Side-chain replacements in a minibinder against a Giardia thioredoxin fold protein

The target was a thioredoxin fold protein from Giardia intestinalis, possibly a single domain of it, and the binder was a 94-residue minibinder.

Target sequence: MYLELNALSNAYAVDVAIQHETARIVVVRFGLPDTAACTEMDELLAETMVRLSRMAIFYVVDRNVVSGFDELYELEDDDFALLFYYKGRRMQCDFGRFGRYKLTIVPPSTDTFIDLISELYYNAQLGRFSCTSPWQP

Starting binder sequence: KELTEEEKKERDELLDKLVEMFIQYSIKAYKIVKKSGGDIELARKGIEELAEELAKDALKEATDKNLEVVLDFIESGVKYLYNILEEFIDNVNQ

Backbone model:
Amino acid sequence: MYLELNALSNAYAVDVAIQHETARIVVVRFGLPDTAACTEMDELLAETMVRLSRMAIFYVVDRNVVSGFDELYELEDDDFALLFYYKGRRMQCDFGRFGRYKLTIVPPSTDTFIDLISELYYNAQLGRFSCTSPWQP
Amino acid sequence: KELTEEEKKERDELLDKLVEMFIQYSIKAYKIVKKSGGDIELARKGIEELAEELAKDALKEATDKNLEVVLDFIESGVKYLYNILEEFIDNVNQ
Repeated sequence: MYLELNALSNAYAVDVAIQHETARIVVVRFGLPDTAACTEMDELLAETMVRLSRMAIFYVVDRNVVSGFDELYELEDDDFALLFYYKGRRMQCDFGRFGRYKLTIVPPSTDTFIDLISELYYNAQLGRFSCTSPWQP
Repeated sequence: KELTEEEKKERDELLDKLVEMFIQYSIKAYKIVKKSGGDIELARKGIEELAEELAKDALKEATDKNLEVVLDFIESGVKYLYNILEEFIDNVNQ
């Protein structure tokens, strides 16, 4: 039996998931599952889920099923976006000159993604809601 | 113990309304902090007023049968609005 990603079926379920996790980074993938980029991102999430389970919990949201987030997070031009939360607050991840709130490009390897999650987790444990990405897309 | 068809319909209708409120109030919260232009107290006052509005709107849906669900939604939704404010404050102080 292979592991399946945790799907959230409405916006309230998303809020509950974000608010109730008190120890780990909540990673939410908002996306269009019929796109190649979103599929590739989901494969990476599935491959790393167990290895990252002490630091993060992963959820997926199908934007065809759950409305509202496109406007909320400005996702209209994105096949997918990863957002990161800690204790109910959205984390910032700086991929260069300015902070960014969403990752819209698939990391080039599982090691790169693991490094990103580790950096987010490390900063969260210090009470910080922002970090500099160890990887520049 | 299993919900009647009427009770399932009422639950689904409540969920639809609460989901719409959550999305619309969250969008309004981001607009409020953006329009404040870095004025933390203006943003705080706007978020406080918005949270009161969310609570009032959600309570309009409350019945004796669903009160706990509505109250849990209000607590979570208000917390989410204040988390948007805290994110804004952190950005201003950065």

The site on the target included a helical stretch bearing A11, Y12, D15 and Q19, a largely nonpolar patch around G68, F69 and L72, and a basic region formed by R89, R90 and R100 near Q92. The binder faced it with helices 1 and 3. All structures and effects on binding were computed with a model, and none was measured. Each trial was made on the best design so far, called the baseline, and compared with it. Replacements always refer to binder residues.

Trial 1. The replacement modeled was F73->R, and it appeared to enhance binding greatly. In helix 3, the phenylalanine had rested against target Y12. Arginine kept that contact and added a salt bridge to target D15, probably suiting the spot because its long chain can lie along a ring while its tip meets a carboxylate. Binder K79 gained a hydrogen bond to target Q19, binder Y80 switched its hydrogen bond from target Y73 to D15, and binder Y30 stopped packing against target R90. This variant became the baseline.

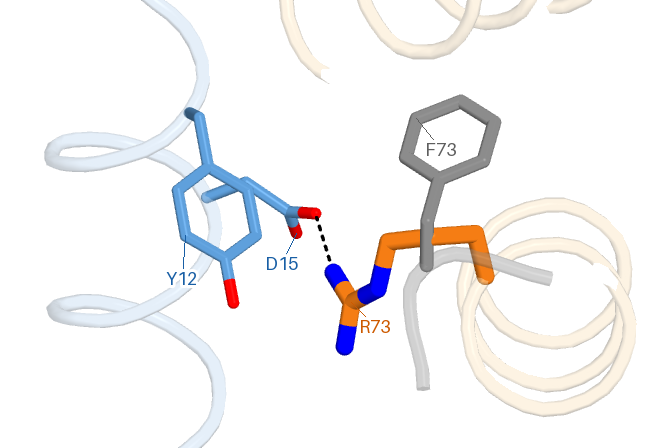
F73->R beside target Y12 and D15, with the old side chain in gray, the new one in orange and target residues in blue. Only one of the repeated predictions is pictured each time, with dashes for its possible hydrogen bonds; the discussion ignores those that don't recur across predictions.

Trial 2. The D90->Y change seemed to hurt predicted binding. The aspartate, late in helix 3, had formed a salt bridge with target R89, whereas tyrosine lay against target S130 and hydrogen-bonded to it. The neutral contact was apparently a poor exchange for the charge pair, and the baseline was kept.

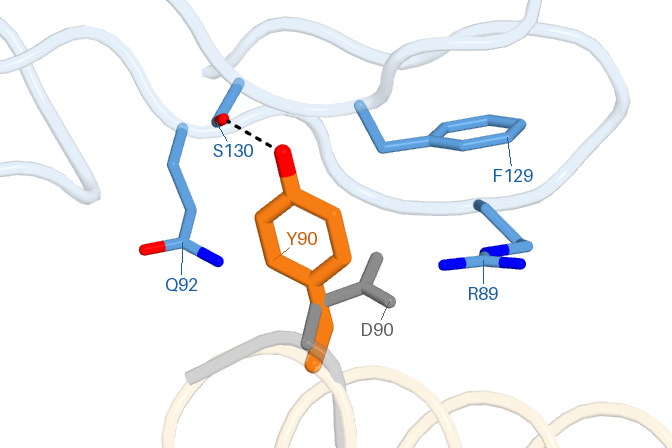
D90->Y with target R89, Q92, F129 and S130.

Trial 3. On this prediction, Q24->H, R73->S and E87->Y together would make binding much weaker. Binder Q24 had only grazed target E71, but R73 and E87 had formed salt bridges with target D15 and R90, respectively. The variant could not be placed reliably on the target, so its contacts were unknown. Removal of those charges was a plausible cause, and the baseline stood.

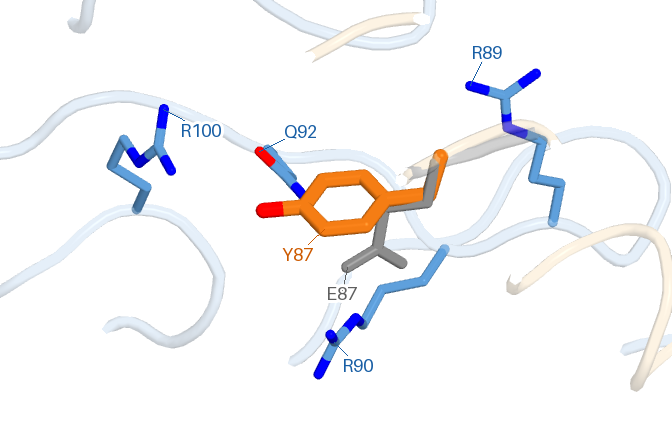
E87->Y, with the variant laid onto the earlier design's pose, near target R89, R90, Q92 and R100.

Trial 4. With D16->N and Y30->F, predicted binding went up. In helix 1, the aspartate had scarcely reached target N10, while asparagine hydrogen-bonded to the backbone of target A11 and Y12. Unlike a carboxylate, an amide can donate hydrogen bonds as well as accept them. Phenylalanine stayed against target L72 and replaced the tyrosine's hydrogen bond to target R90 with packing, and binder S26 drew away from target L72. Neither replacement was tested alone, and both entered the baseline.

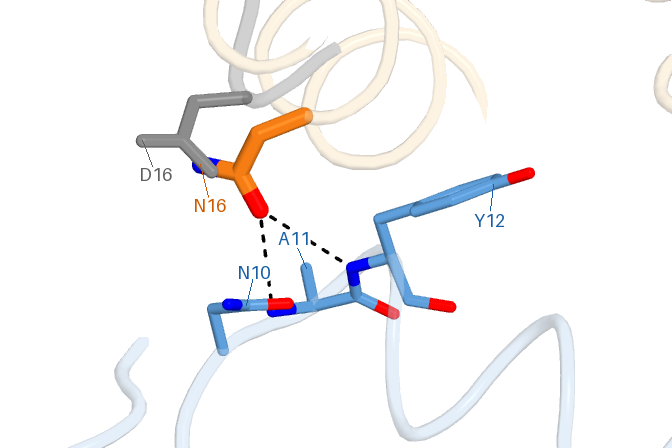
D16->N with target N10, A11 and Y12.

Trial 5. The pair modeled here was I27->H and E86->Y, and it appeared to impair binding severely. The isoleucine in helix 1 had lain against target E71 and L72, but histidine retained only E71, although binder S26 regained contact with target L72. Binder position 86 merely brushed target R89 before and after. Poorer nonpolar packing at position 27 was the likelier explanation, and neither replacement was kept.

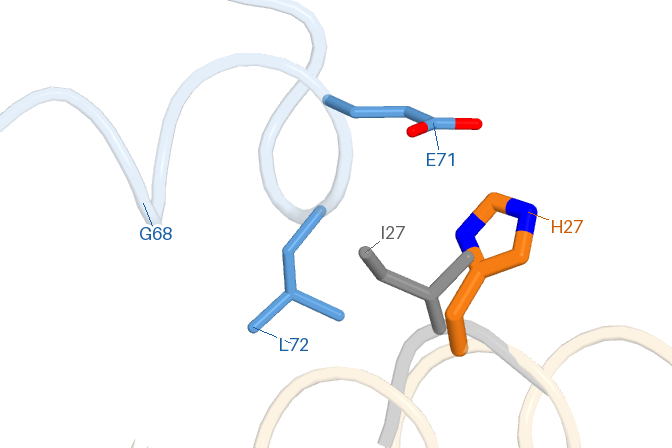
I27->H with target G68, E71 and L72.

Trial 6. The combination of N16->F, I27->Q and N83->G seemed to hurt binding in the model. The binder adopted a different pose, with the phenylalanine against target R54 and M55 and the glutamine just reaching target L126. Glycine made no lasting contact, whereas N83 in helix 3 had hydrogen-bonded to the backbone of target G88 and rested against R89. With the old contacts gone at every changed position, no single replacement could be blamed. The baseline was retained.

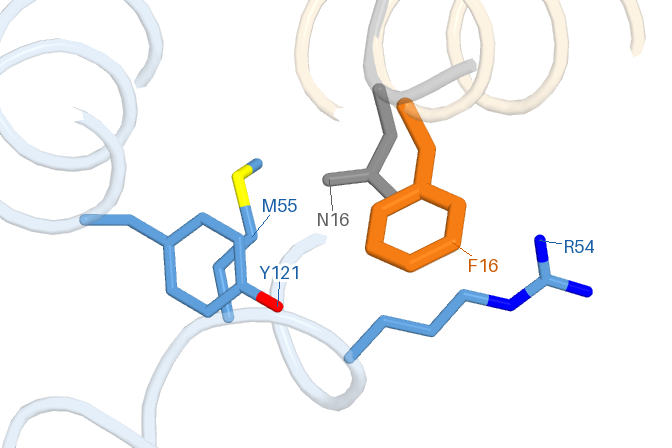
N16->F, with the old binder laid onto the new pose, near target R54, M55 and Y121.

Trial 7. By this prediction, I23->W with E87->Y would weaken binding greatly. In helix 1, I23 had fitted against target G68, F69 and L72, while binder E87 had paired with target R90. No dependable pose emerged. Tryptophan may have been too bulky for the patch, but the lost charge, shared with trial 3, could also have accounted for the result. The baseline stood.

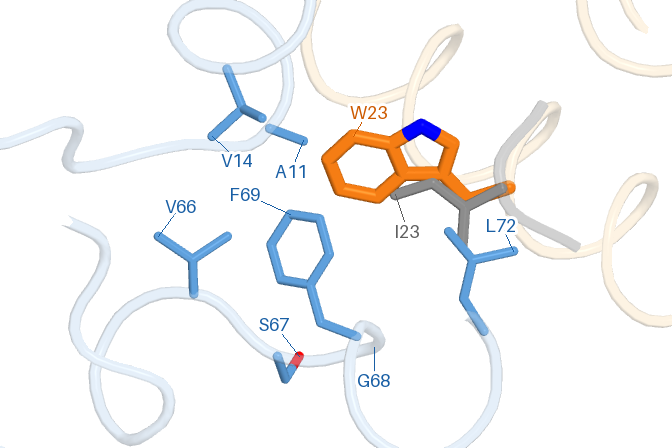
I23->W among target residues including A11, G68, F69 and L72.

Trial 8. With S26->Q, Y80->K and N91->L, predicted binding stayed about level. In helix 3, lysine formed a salt bridge with target D15 in place of the tyrosine's packing and hydrogen bonds with D15 and Q19. Leucine gave up the asparagine's hydrogen bond to target Q92, and position 26 in helix 1 still only skimmed target L72. Binder E87 gained a hydrogen bond to target Q92, while binder N83 lost its bond to target G88. Gains and losses may have canceled, and the baseline was unchanged.

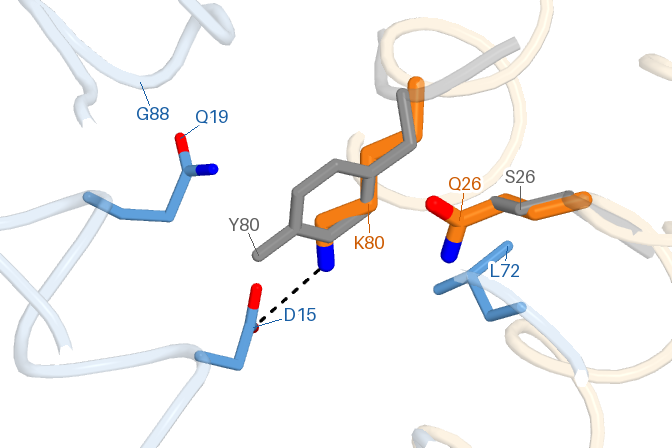
Y80->K and S26->Q with target D15, Q19, L72 and G88.

Trial 9. Modeled in this case were S26->Q and Y80->H, which appeared to enhance binding. Glutamine now settled against target L72, and histidine preserved the hydrogen bonds to target D15 and Q19 without the tyrosine's packing. The smaller ring may have suited this polar surface. Since the same glutamine had made little contact in trial 8, its fit seemed to depend on the accompanying replacements. Both were carried into the baseline.

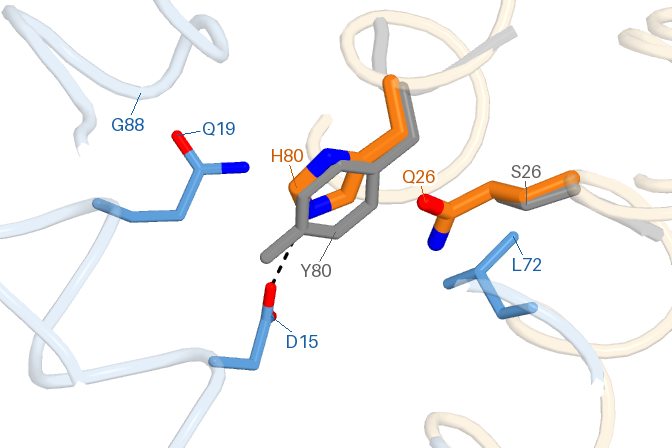
Y80->H and S26->Q with target D15, Q19, L72 and G88.

Trial 10. The I27->F, K79->Q and E87->K changes seemed to hurt predicted binding badly. Binder I27 had covered target E71 and L72, binder K79 had hydrogen-bonded to target Q19 and the backbone of target K87, and binder E87 had paired with target R90. The model found no trustworthy placement for the variant. A lysine facing the target's arginines could have been repelled, though that effect was not isolated. The baseline was kept.

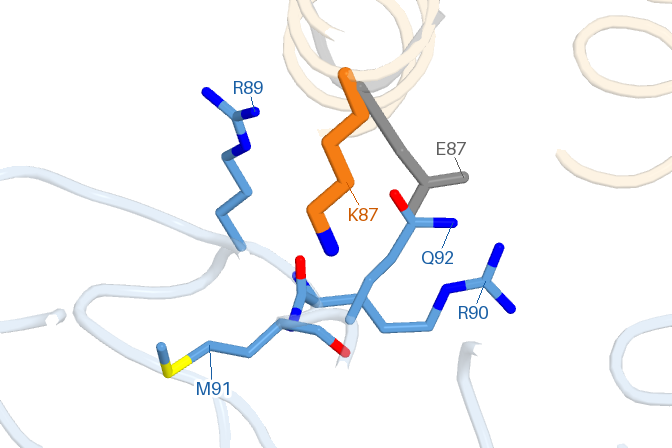
E87->K, with the variant laid onto the earlier design's pose, near target R89, R90, M91 and Q92.

Trial 11. On this prediction, V19->A, S76->K and H80->P would make binding stronger. In helix 1, alanine kept the valine's contacts with target A11 and Y12 but not D15. In helix 3, serine and histidine had both hydrogen-bonded to target D15 and Q19; now the lysine's backbone bonded to Q19, and proline lay against it. Binder I23 and Q26 lost their packing with target L72. These contacts did not explain the gain, particularly as proline usually strains a helix. All three replacements joined the baseline.

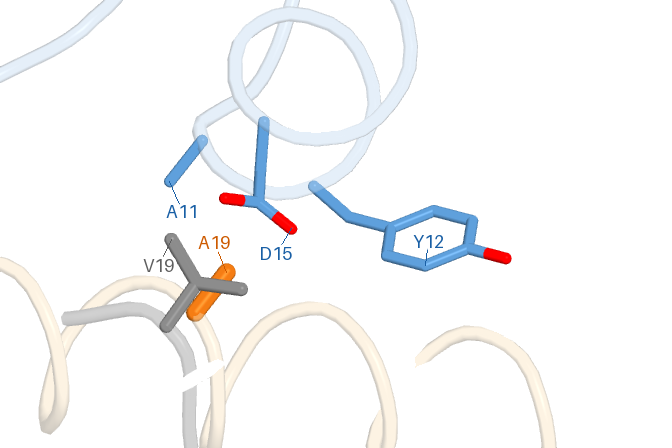
V19->A with target A11, Y12 and D15.

Trial 12. The replacements modeled were A19->M and D90->Q, and they appeared to impair binding greatly. Methionine reached target D15 as well as A11 and Y12, while glutamine lost the salt bridge to target R89 and found no stable partner. Binder N16, I23 and Q26 gained packing, but binder F30 parted from target R90, and binder K76 and P80 from target Q19. The missing charge probably mattered, as in trial 2, and the larger methionine may have shifted the helices. The baseline stood.

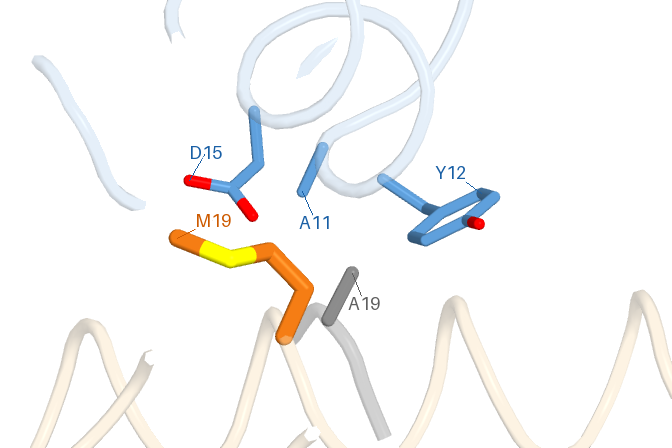
A19->M with target A11, Y12 and D15.

Trial 13. The N91->D change seemed to do little to predicted binding. Near the end of helix 3, hydrogen bonds to target Q92 and R100 gave way to a salt bridge with R100, and binder Q26 returned to target L72. The exchange was apparently about even, and the baseline kept its asparagine.

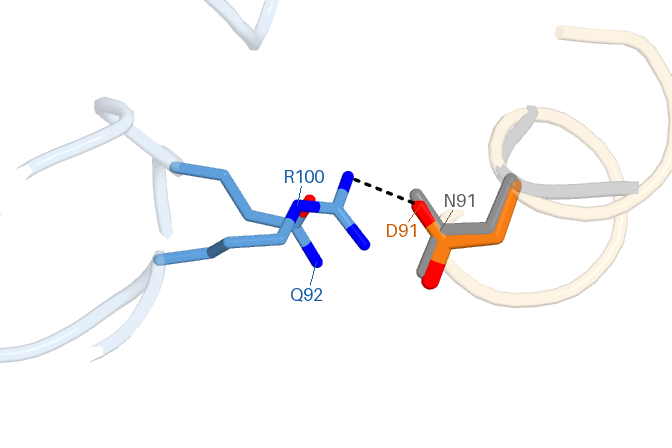
N91->D with target Q92 and R100.

Trial 14. By this prediction, L15->G, A19->S and R73->E would make binding weaker. Glycine in helix 1 and glutamate in helix 3 both lost most of the earlier contact with target Y12, and the salt bridge to target D15 disappeared. Serine kept the alanine's packing and hydrogen-bonded to target D15. Binder P80 left target Q19, while binder Q26 met target L72. Charge reversal near D15 and the uncovering of Y12 on the target were plausible causes. None of the replacements was kept.

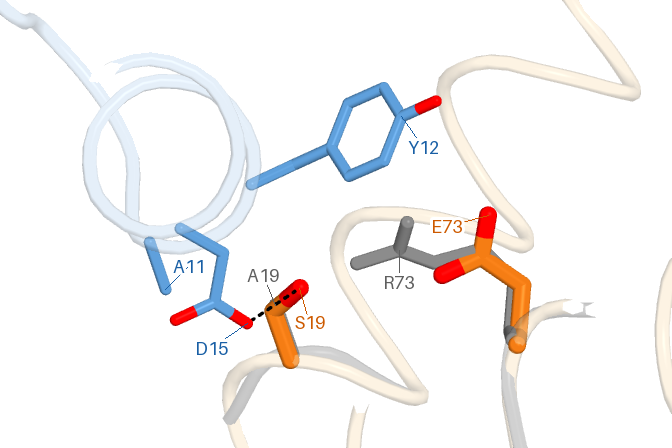
A19->S and R73->E with target A11, Y12 and D15.

Trial 15. With L15->K, predicted binding stayed roughly put. Lysine lay against target Y12 as leucine had, presumably through the nonpolar part of its chain. Binder N16 and Q26 gained packing with target N10 and L72, respectively, without evident benefit. The baseline retained leucine.

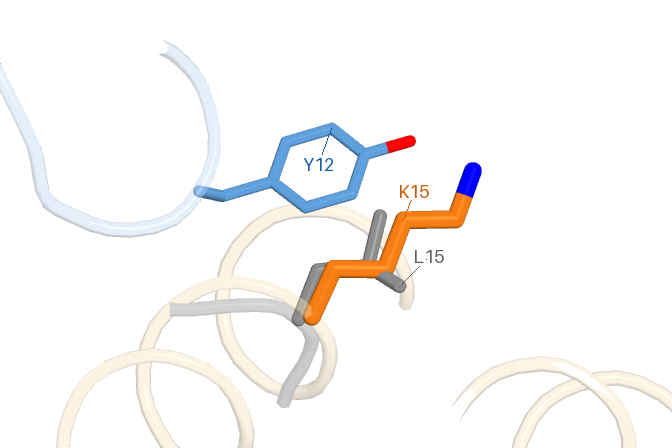
L15->K with target Y12.

Trial 16. The replacement modeled was E86->Q, and it appeared to leave binding essentially unaffected. In helix 3, glutamate had made only glancing contact with target R89, and glutamine packed against it more closely. There had been no salt bridge to lose, which may explain why the charge was dispensable. The baseline was unchanged.

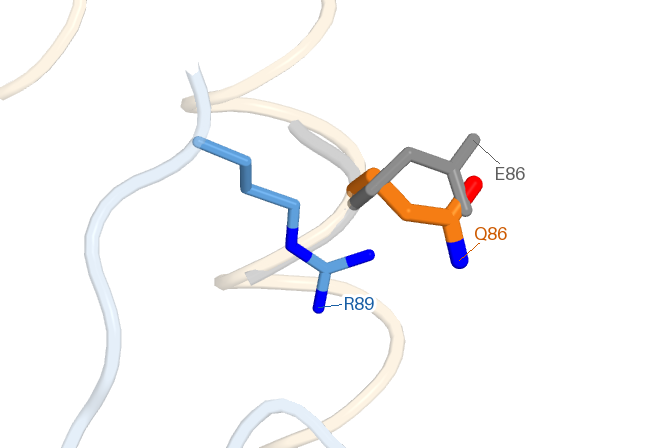
E86->Q with target R89.

Trial 17. The K76->A change seemed to make little difference to predicted binding. The hydrogen bond to target Q19 came from the binder's backbone and survived with alanine, suggesting that the lysine side chain contributed little. The baseline kept lysine.

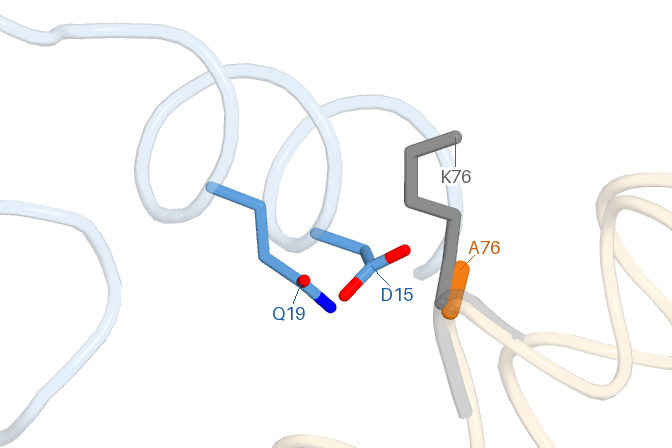
K76->A with target D15 and Q19.

The best design overall was that of trial 11, which carried D16->N, V19->A, S26->Q, Y30->F, F73->R, S76->K and Y80->P relative to the start. It was predicted to bind far better than the starting design, and its interface was modeled with confidence.

Final binder sequence: KELTEEEKKERDELLNKLAEMFIQYQIKAFKIVKKSGGDIELARKGIEELAEELAKDALKEATDKNLEVVLDRIEKGVKPLYNILEEFIDNVNQ

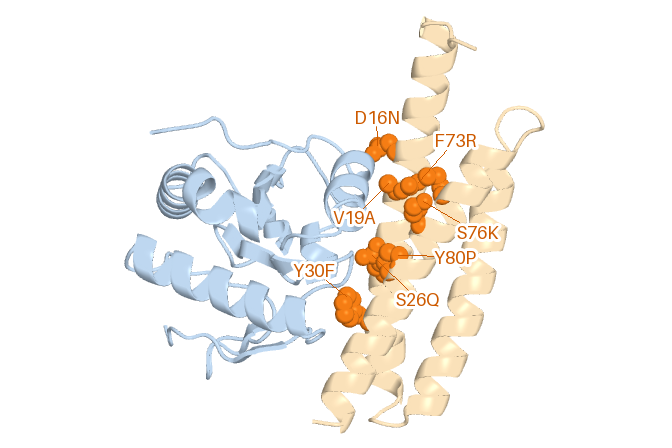
The whole final complex, with the target in pale blue, the binder in pale orange and side chains that differ from the start as orange spheres.

The predictions favored a binder that matched the target's charges at both ends of the site. The clearest evidence was for arginine at binder position 73, spanning target Y12 and D15, and aspartate at position 90, facing target R89. Glutamate at binder position 87, opposite target R90, also appeared important, since every variant lacking it fared far worse, though each had other replacements. Binder N83 and N91 added hydrogen bonds in this region, and aspartate served about equally at 91.

Along helix 1, the favored design placed asparagine at 16 against the target backbone, a small alanine at 19 against target A11 and Y12, and nonpolar I23, I27 and F30 across the target patch from G68 to L72. These preferences, like that for proline at binder position 80 beside target Q19, rested on combined replacements. The binder tolerated lysine at 15, alanine at 76 and glutamine at 86. The predictions argued against removing or reversing the charges at binder positions 73, 87 and 90 and, less certainly, against bulky side chains at 19 or 23 and polar or aromatic ones at 27.